The target is the DUF4157 domain-containing protein from an Acidobacteriota bacterium, and the binder is a 74-residue miniprotein.

Target sequence: MLRVFCRTAALCLAAVGIASPASAQPRHARSPAAAWTGANVVRVYVEDETAPPELAVPPIPSNLALVPEYRDRVISMLGASPTFRRQCARIANARHLSVSVAFGGSPGITGDPASTRIVFKPDGTIQADVRIAPLADLDELVAHEFEHILEQLDGVDLAAMARRADTGVRAIEGGERFETARAIAAGRQVAQEVRRARRRGGA

Starting binder sequence: MSKLKKKVKDFPDYDPKLSYDQNLYLYLPRSGNLKDIVDDLDADDIEELKKFYEKYRDNLLDSMAEFFDKYFGK

Folding the sequences together gives this model.
Amino acid sequence: MLRVFCRTAALCLAAVGIASPASAQPRHARSPAAAWTGANVVRVYVEDETAPPELAVPPIPSNLALVPEYRDRVISMLGASPTFRRQCARIANARHLSVSVAFGGSPGITGDPASTRIVFKPDGTIQADVRIAPLADLDELVAHEFEHILEQLDGVDLAAMARRADTGVRAIEGGERFETARAIAAGRQVAQEVRRARRRGGA
Amino acid sequence: MSKLKKKVKDFPDYDPKLSYDQNLYLYLPRSGNLKDIVDDLDADDIEELKKFYEKYRDNLLDSMAEFFDKYFGK
């Protein structure tokens, strides 16, 4: 099993602090919880209202651009993984966010098989560019990088957390990039969920 | 140089920063019908594709995995 060390792009740090105040707590990012959790108290909606449609595959978020070759795998991941569906729902509901996923390698210090560069533009939009090396584990790595996007949507100050012990955030390349326990766990969980669904659906 | 290696190296999106196997991974889904590609290859190139498939099957894109599963009798 190849354990992949994924790193956030260096520019992610410079942009994180600027965007957090400007986009802090947008009401609709929290308001989908009202639509999603309009019966937010009832356990029933976990099984009744919010249960995934039987046999339906959720659509790819409209703000997610994929190289054509990844499209079928992302559809498969959406069908197989509740965790990945949750990640994509968060992305789809972030109206100021655009995400691209494309081939690429990071020829940096470790040759990381995946990376995400997040840019906070002057007009208040966010562009996240995810790069995944050919032959890498798409299920784990795409989910890993998407969790870094969610960290930024949540306003997580990675630089501040990396300076504190036991936060699960590690600064890399002199503080230009970060790796998080949160992203590692999400990537592993999605990969496991996809693997389980693949076994149930047959080979 | 084998015909397969020439096709990969002449591929418009060839990236010299990537390994040969990584470029082959990109070439196969982008260069048209996989059946047409394999039908144009000799036995030595087919054996090279089989080794590639056996080594990387779990990481292949779904369309490639499905094609090669059928082609190699899996």

Every structure and every binding outcome discussed here is computed from models; none has been measured.

Step 1 starts from the original binder, which is our first parent, the name we give to the best design so far. It combines three substitutions: D21S and L26A in the binder's helix 2, and Y56F in its helix 4. In the parent, D21 only grazes the target's L135, L26 packs against the target's F103 and P134, and Y56 rests on L135. After D21S, L26A and Y56F together, the binder is predicted to show a large loss in affinity relative to the parent, which therefore stays. The model does not settle on a reliable placement for any of the three new side chains. Alanine offers much less greasy surface than leucine, which may contribute, but the step cannot separate the three effects.

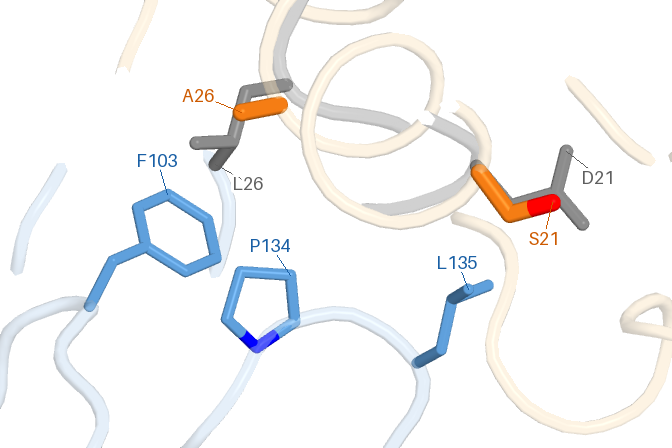
L26A and D21S laid onto the earlier design's pose, with the old side chains in gray, the new ones in orange and the target's F103, P134 and L135 in blue. Each close-up shows one of several predicted models, with close polar atoms joined by dashes; the text counts only contacts that most of the models share.

Step 2 makes one substitution, N59S, in the loop before the binder's helix 5. The N59 side chain hydrogen-bonds to the backbone of the target's L135 and also packs against that residue. For the binder in complex with the target, N59S is predicted to be a strongly affinity-reducing change, so the parent is kept. No dependable contacts can be read for S59. Serine is smaller and lacks the amide group of asparagine, so it probably cannot replace both of N59's interactions.

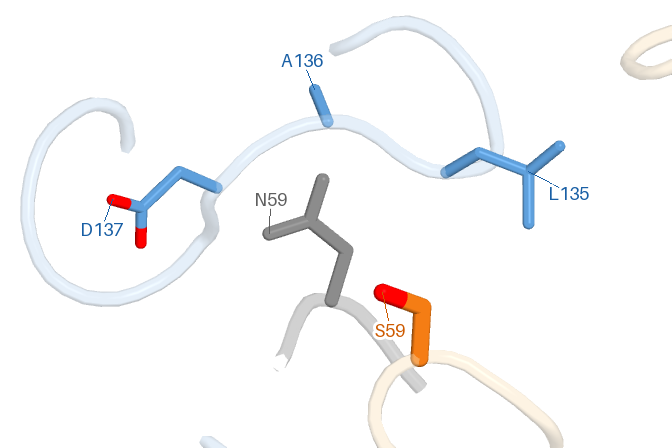
N59S, shown with the target's L135, A136 and D137.

Step 3 returns to the same loop position with N59Q. The residue being replaced is again the N59 that bonds to the backbone of the target's L135 and packs on it. If N59Q is engineered into this binder, the target is expected to find it a looser partner, though the drop is less severe than with serine. The parent does not change. The position of Q59 is again uncertain in the model. Glutamine keeps the amide but is longer, which suggests that size matters here as well as the chemical group.

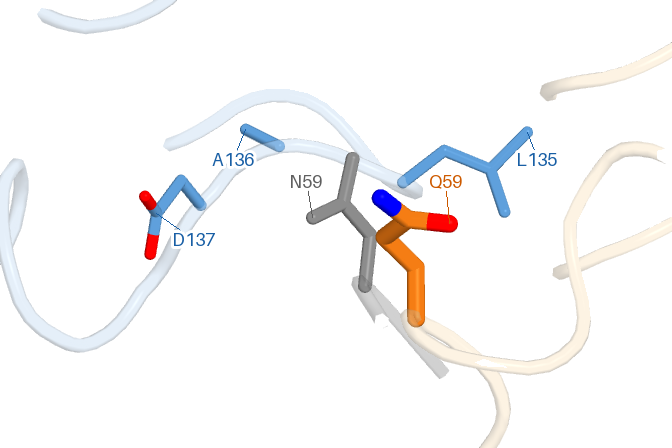
N59Q, shown with the target's L135, A136 and D137.

Step 4 is Y25E, in the binder's helix 2. Y25 lays its aromatic ring against the target's P134 and L135. After Y25E, the binder is predicted to show parity in affinity with the parent, and the substitution is not carried forward. E25 still packs on P134 and L135 and adds a hydrogen bond to the backbone of L135, while the binder's N59 now also touches the target's A136. The new polar contact may make up for the lost ring.

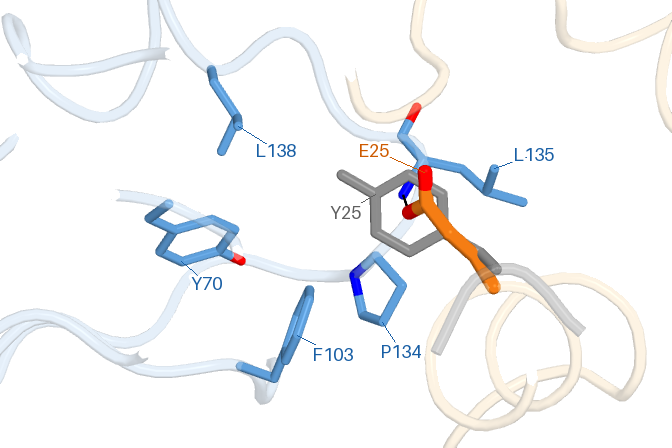
Y25E, shown with the target's Y70, F103, P134, L135 and L138.

Step 5 is Y56N, in the binder's helix 4. Y56 packs against the target's L135. For the binder in complex with the target, the Y56N variant is modelled as an affinity-neutral change, and the parent remains in place. N56 still rests on L135. Asparagine is smaller and more polar than tyrosine, so the site apparently does not depend on a large aromatic ring.

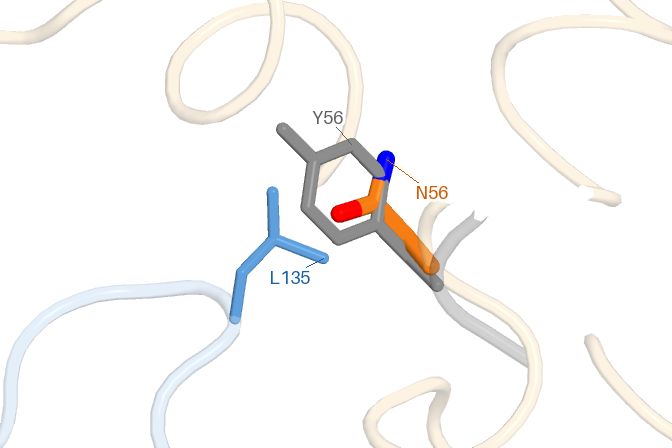
Y56N, shown with the target's L135.

Step 6 is L26I, in the binder's helix 2. L26 sits against the target's F103 and P134. If L26I is engineered into this binder, the target is predicted to find it a tighter partner, so the version with I26 becomes the parent. I26 touches the same two residues, F103 and P134, so the contacts do not explain the gain. The two side chains are equally greasy but differently branched, and a slightly better fit is one possibility.

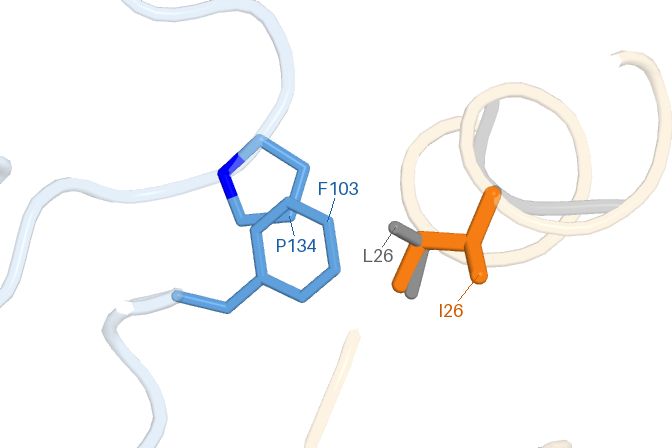
L26I, with the old binder laid onto the new pose beside the target's F103 and P134.

Step 7 combines F52Y in the binder's helix 4 with D62Q and D69N in its helix 5. F52 packs on the target's L135, D62 forms a salt bridge with the target's R73, and D69 has no steady contact with the target. After F52Y, D62Q and D69N, the binder is predicted to show a large loss in affinity relative to the parent, which stays as it was. None of the new side chains can be placed with confidence. Glutamine is uncharged and cannot keep the salt bridge to R73, a plausible part of the cost, but the three substitutions were never separated.

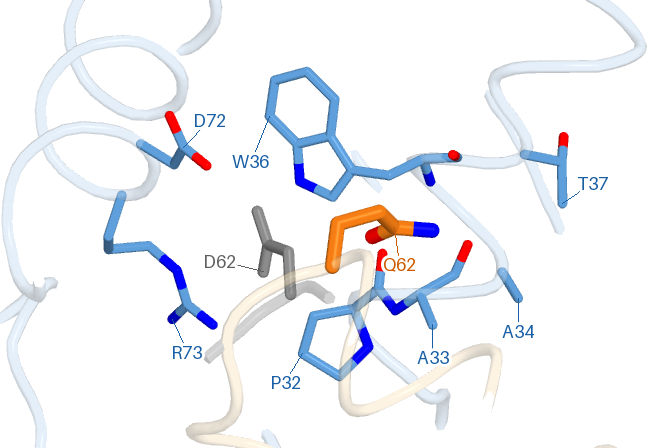
D62Q laid onto the earlier design's pose, with the target's P32, A33, A34, W36, T37, D72 and R73.

Step 8 places three substitutions in the binder's helix 2: Q22L, Y25E and P29Q. The Q22 side chain hydrogen-bonds to the backbone of the target's P134 and packs on it, Y25 covers P134 and L135, and P29 lightly brushes the target's E69. For the binder in complex with the target, this triple variant is predicted to be a strongly affinity-reducing change, and the parent is retained. The model gives no trustworthy positions for L22, E25 or Q29. Leucine cannot form the side-chain hydrogen bond that Q22 makes, which may matter. Y25E alone was neutral in an earlier parent, but that does not prove it harmless in this combination.

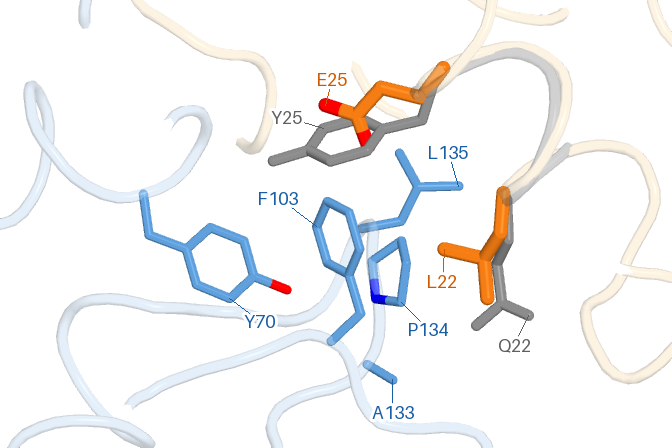
Y25E and Q22L laid onto the earlier design's pose, with the target's Y70, F103, A133, P134 and L135.

Step 9 is L18F, in the loop leading into the binder's helix 2. L18 packs against the target's P134 alone. If L18F is engineered into this binder, the target is expected to find it a tighter partner, and F18 is carried forward in the new parent. F18 still covers P134 and now also reaches the target's F103 and G104. The larger aromatic side chain probably helps by burying more greasy surface.

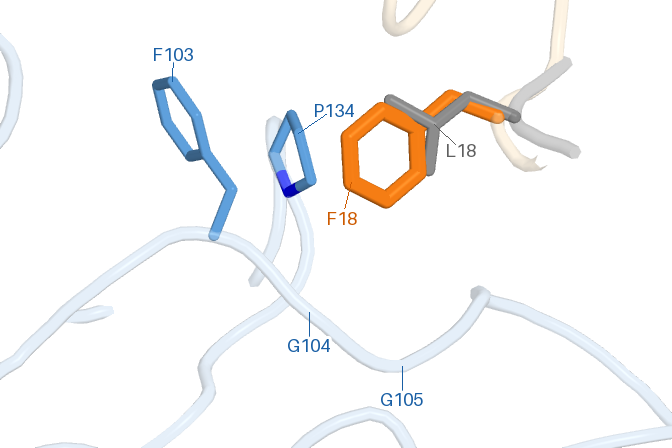
L18F, shown with the target's F103, G104, G105 and P134.

Step 10 combines Y25H and R30F in the binder's helix 2 with D58E in the loop after helix 4. Y25 packs on the target's P134 and L135, R30 forms a salt bridge with the target's E69, and the backbone of D58 hydrogen-bonds to the target's R73. After Y25H, R30F and D58E, the binder is predicted to show a large loss in affinity relative to the parent, so none of them is kept. The new side chains have no well-defined positions. Phenylalanine has no charge to pair with E69, which is one likely contributor among the three changes.

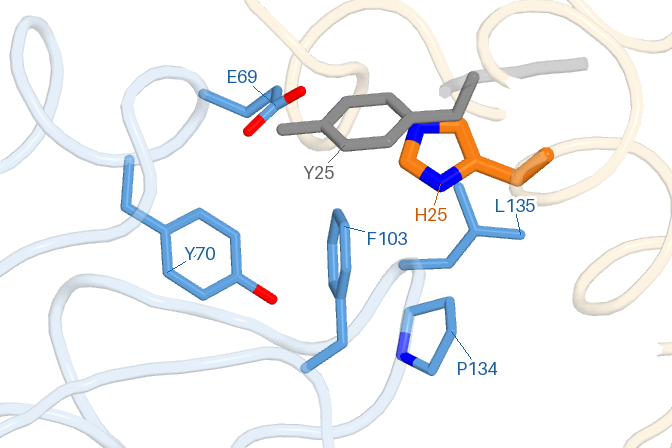
Y25H, shown with the target's E69, Y70, F103, P134 and L135.

Step 11 is L61Y, in the loop just before the binder's helix 5. In this parent, L61 packs against the target's E69. For the binder in complex with the target, L61Y is predicted to be an affinity-neutral change, and the parent keeps its leucine. Y61 packs on E69 too. The extra size and the hydroxyl group bring no new partner, which fits the unchanged outcome.

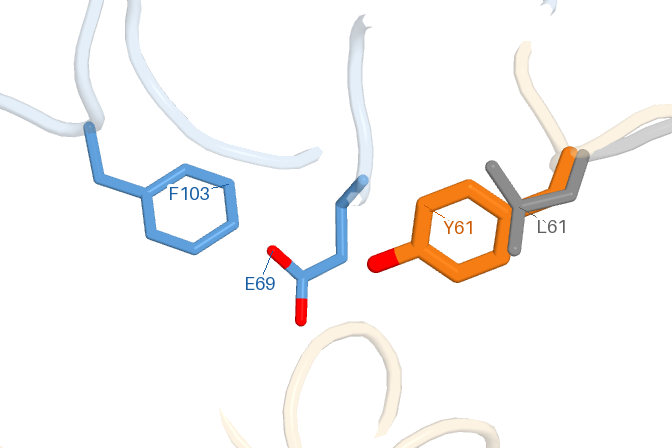
L61Y, shown with the target's E69 and F103.

Step 12 combines F18A in the loop with Y25M and I26L in the binder's helix 2. F18 packs on the target's F103, G104 and P134, Y25 on P134 and L135, and I26 on F103 and P134. If all three are engineered into this binder, the target is predicted to find it a much looser partner, and the parent stands. The modelled contacts of A18, M25 and L26 are too uncertain to interpret. Two aromatic rings disappear from a greasy surface, a likely source of loss, though the share of each substitution is unknown.

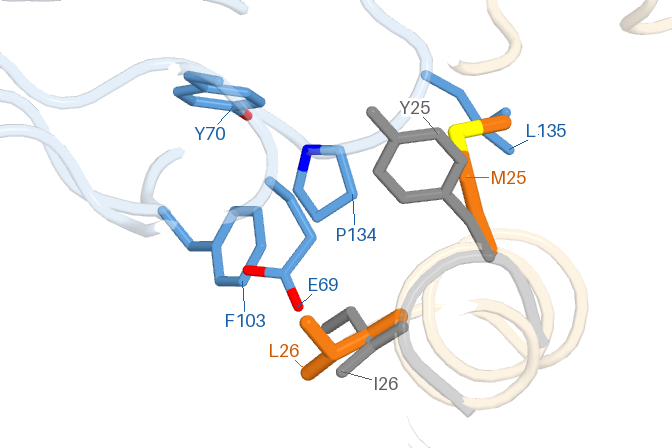
Y25M and I26L laid onto the earlier design's pose, with the target's E69, Y70, F103, P134 and L135.

Step 13 combines K17S and N33D, both in loops of the binder, with D62L in its helix 5. K17 and N33 have no steady contact with the target, whereas D62 forms a salt bridge with the target's R73. After K17S, N33D and D62L, the binder is predicted to show a gain in affinity over the parent, and all three are carried forward. S17 makes slight contact with the target's P107, D33 still touches nothing steadily, and L62 packs on the target's D72 and R73. Leucine gives up the salt bridge but also removes a negative charge from beside D72, which may help. The credit still belongs to the set.

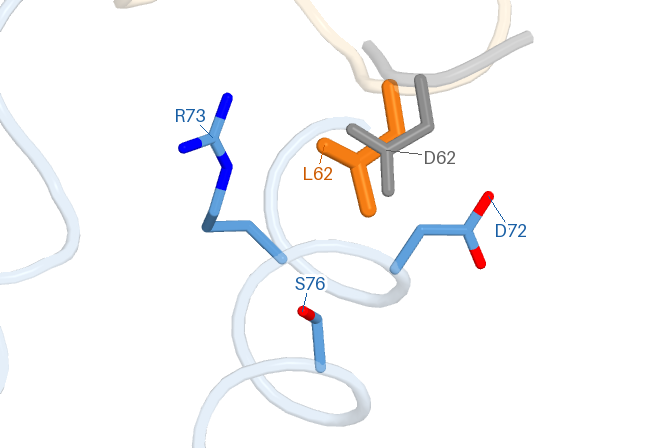
D62L, shown with the target's D72, R73 and S76.

Step 14 is L61P, in the loop beside the binder's helix 5. L61 packs on the target's E69. For the binder in complex with the target, L61P is predicted to be an affinity-enhancing change, and P61 enters the parent. P61 itself makes only faint contact with E69 and D72 of the target. Its neighbors gain more: Y25 now packs on E69 as well, and the backbones of L62 and S63 each hydrogen-bond to D72. Proline is rigid, so it may hold the loop in a shape that favors these contacts.

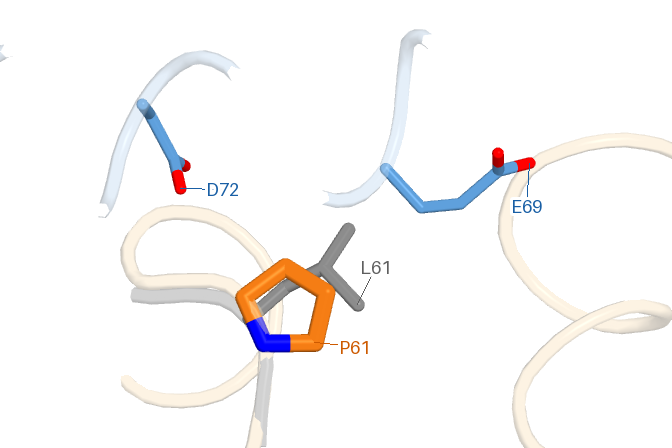
L61P, shown with the target's E69 and D72.

Step 15 combines F18L in the loop, Y25F in the binder's helix 2 and L62E in its helix 5. F18 covers the target's F103, G104 and P134. Y25 now packs on E69, Y70, F103, P134 and L135, while L62 packs on D72 and R73 and hydrogen-bonds to D72 through its backbone. If these three are engineered into this binder, the target is expected to find it a much looser partner, so the parent is unchanged. L18 keeps only P134, F25 retains all of Y25's packing, and E62 merely grazes the target's S76. The backbone bond from S63 to D72 and the contact between N59 and A136 are also lost. Glutamate beside the like-charged D72 is a probable problem, but the combination leaves that unproven.

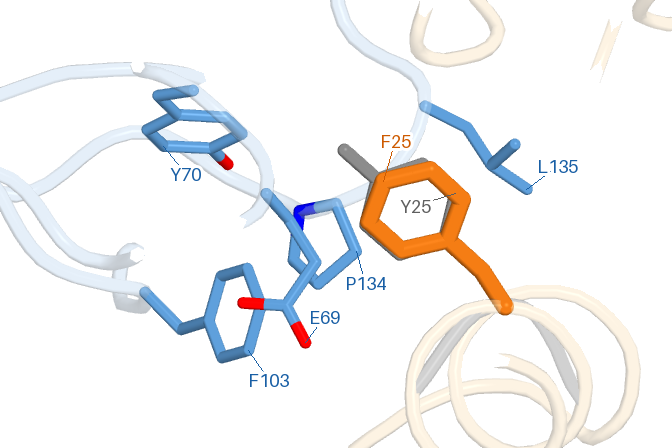
Y25F, with the old binder laid onto the new pose beside the target's E69, Y70, F103, P134 and L135.

Step 16 combines F18Y and D58Q in loops of the binder with R30K in its helix 2. F18 packs on the target's F103, G104 and P134, R30 forms a salt bridge with E69, and the backbone of D58 hydrogen-bonds to R73. After F18Y, R30K and D58Q, the binder is predicted to show a loss in affinity relative to the parent, which is kept. Y18 hydrogen-bonds to the backbone of G104 and packs on P107 and P134, but no longer on F103. K30 has only a weak contact with E69, Q58 keeps the backbone bond to R73, and the binder's S63 gains a hydrogen bond to D72. The new polar contacts apparently do not repay the weakened packing and charge pairing.

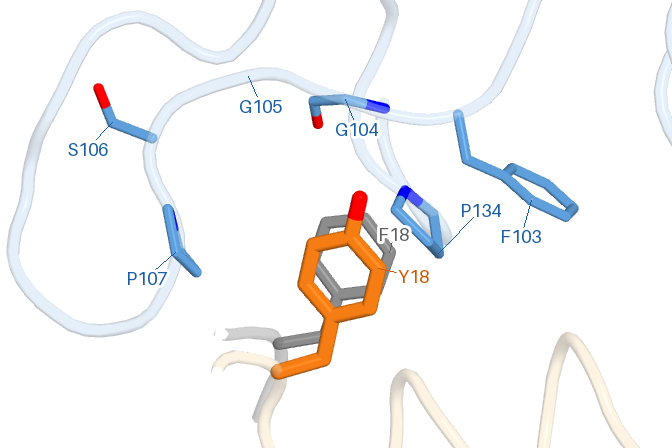
F18Y, shown with the target's F103, G104, G105, S106, P107 and P134.

The best design is therefore the parent that emerged from step 14. It carries K17S, L18F, L26I, N33D, L61P and D62L, and is predicted to bind far better than the starting binder, with a confidently modelled interface.

Final binder sequence: MSKLKKKVKDFPDYDPSFSYDQNLYIYLPRSGDLKDIVDDLDADDIEELKKFYEKYRDNLPLSMAEFFDKYFGK

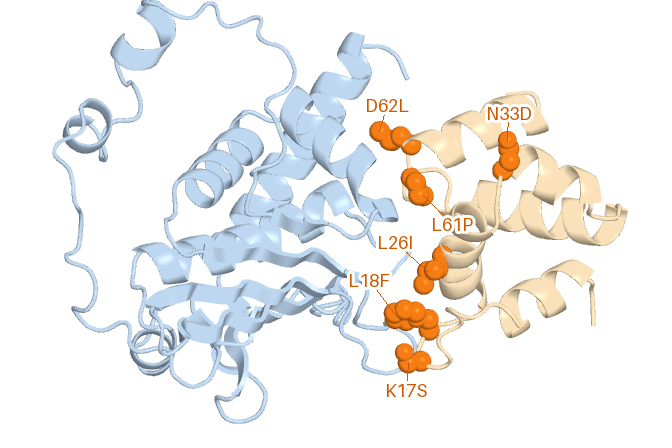
The whole final complex, with the target in pale blue, the binder in pale orange and the side chains that differ from the start as orange spheres.

What, then, does this target want from a binder? The predictions favor greasy side chains against its F103 and P134: phenylalanine at binder position 18 and isoleucine at 26, each supported by a substitution tested alone. Position 59 favors asparagine, since both serine and glutamine lose affinity there on their own. Position 61 tolerates tyrosine in place of leucine but favors proline, whose benefit seems to come through its neighbors.

Other lessons rest on combinations and are less certain. Leucine at 62 suits the patch around the target's D72 and R73 in the best design, while glutamine and glutamate there appear only in losing sets. Arginine at 30, opposite E69, and glutamine at 22, bonded to the backbone of P134, are best kept, because their replacements also appear only in losing sets. Positions 25 and 56 looked more forgiving when tested alone in the starting binder, but Y25 makes more contacts in the final design, so its tolerance may have narrowed.

The predictions advise against shrinking the greasy contacts, changing the size or amide of N59, removing the positive charge facing E69, or placing a negative charge at 62 in the final setting.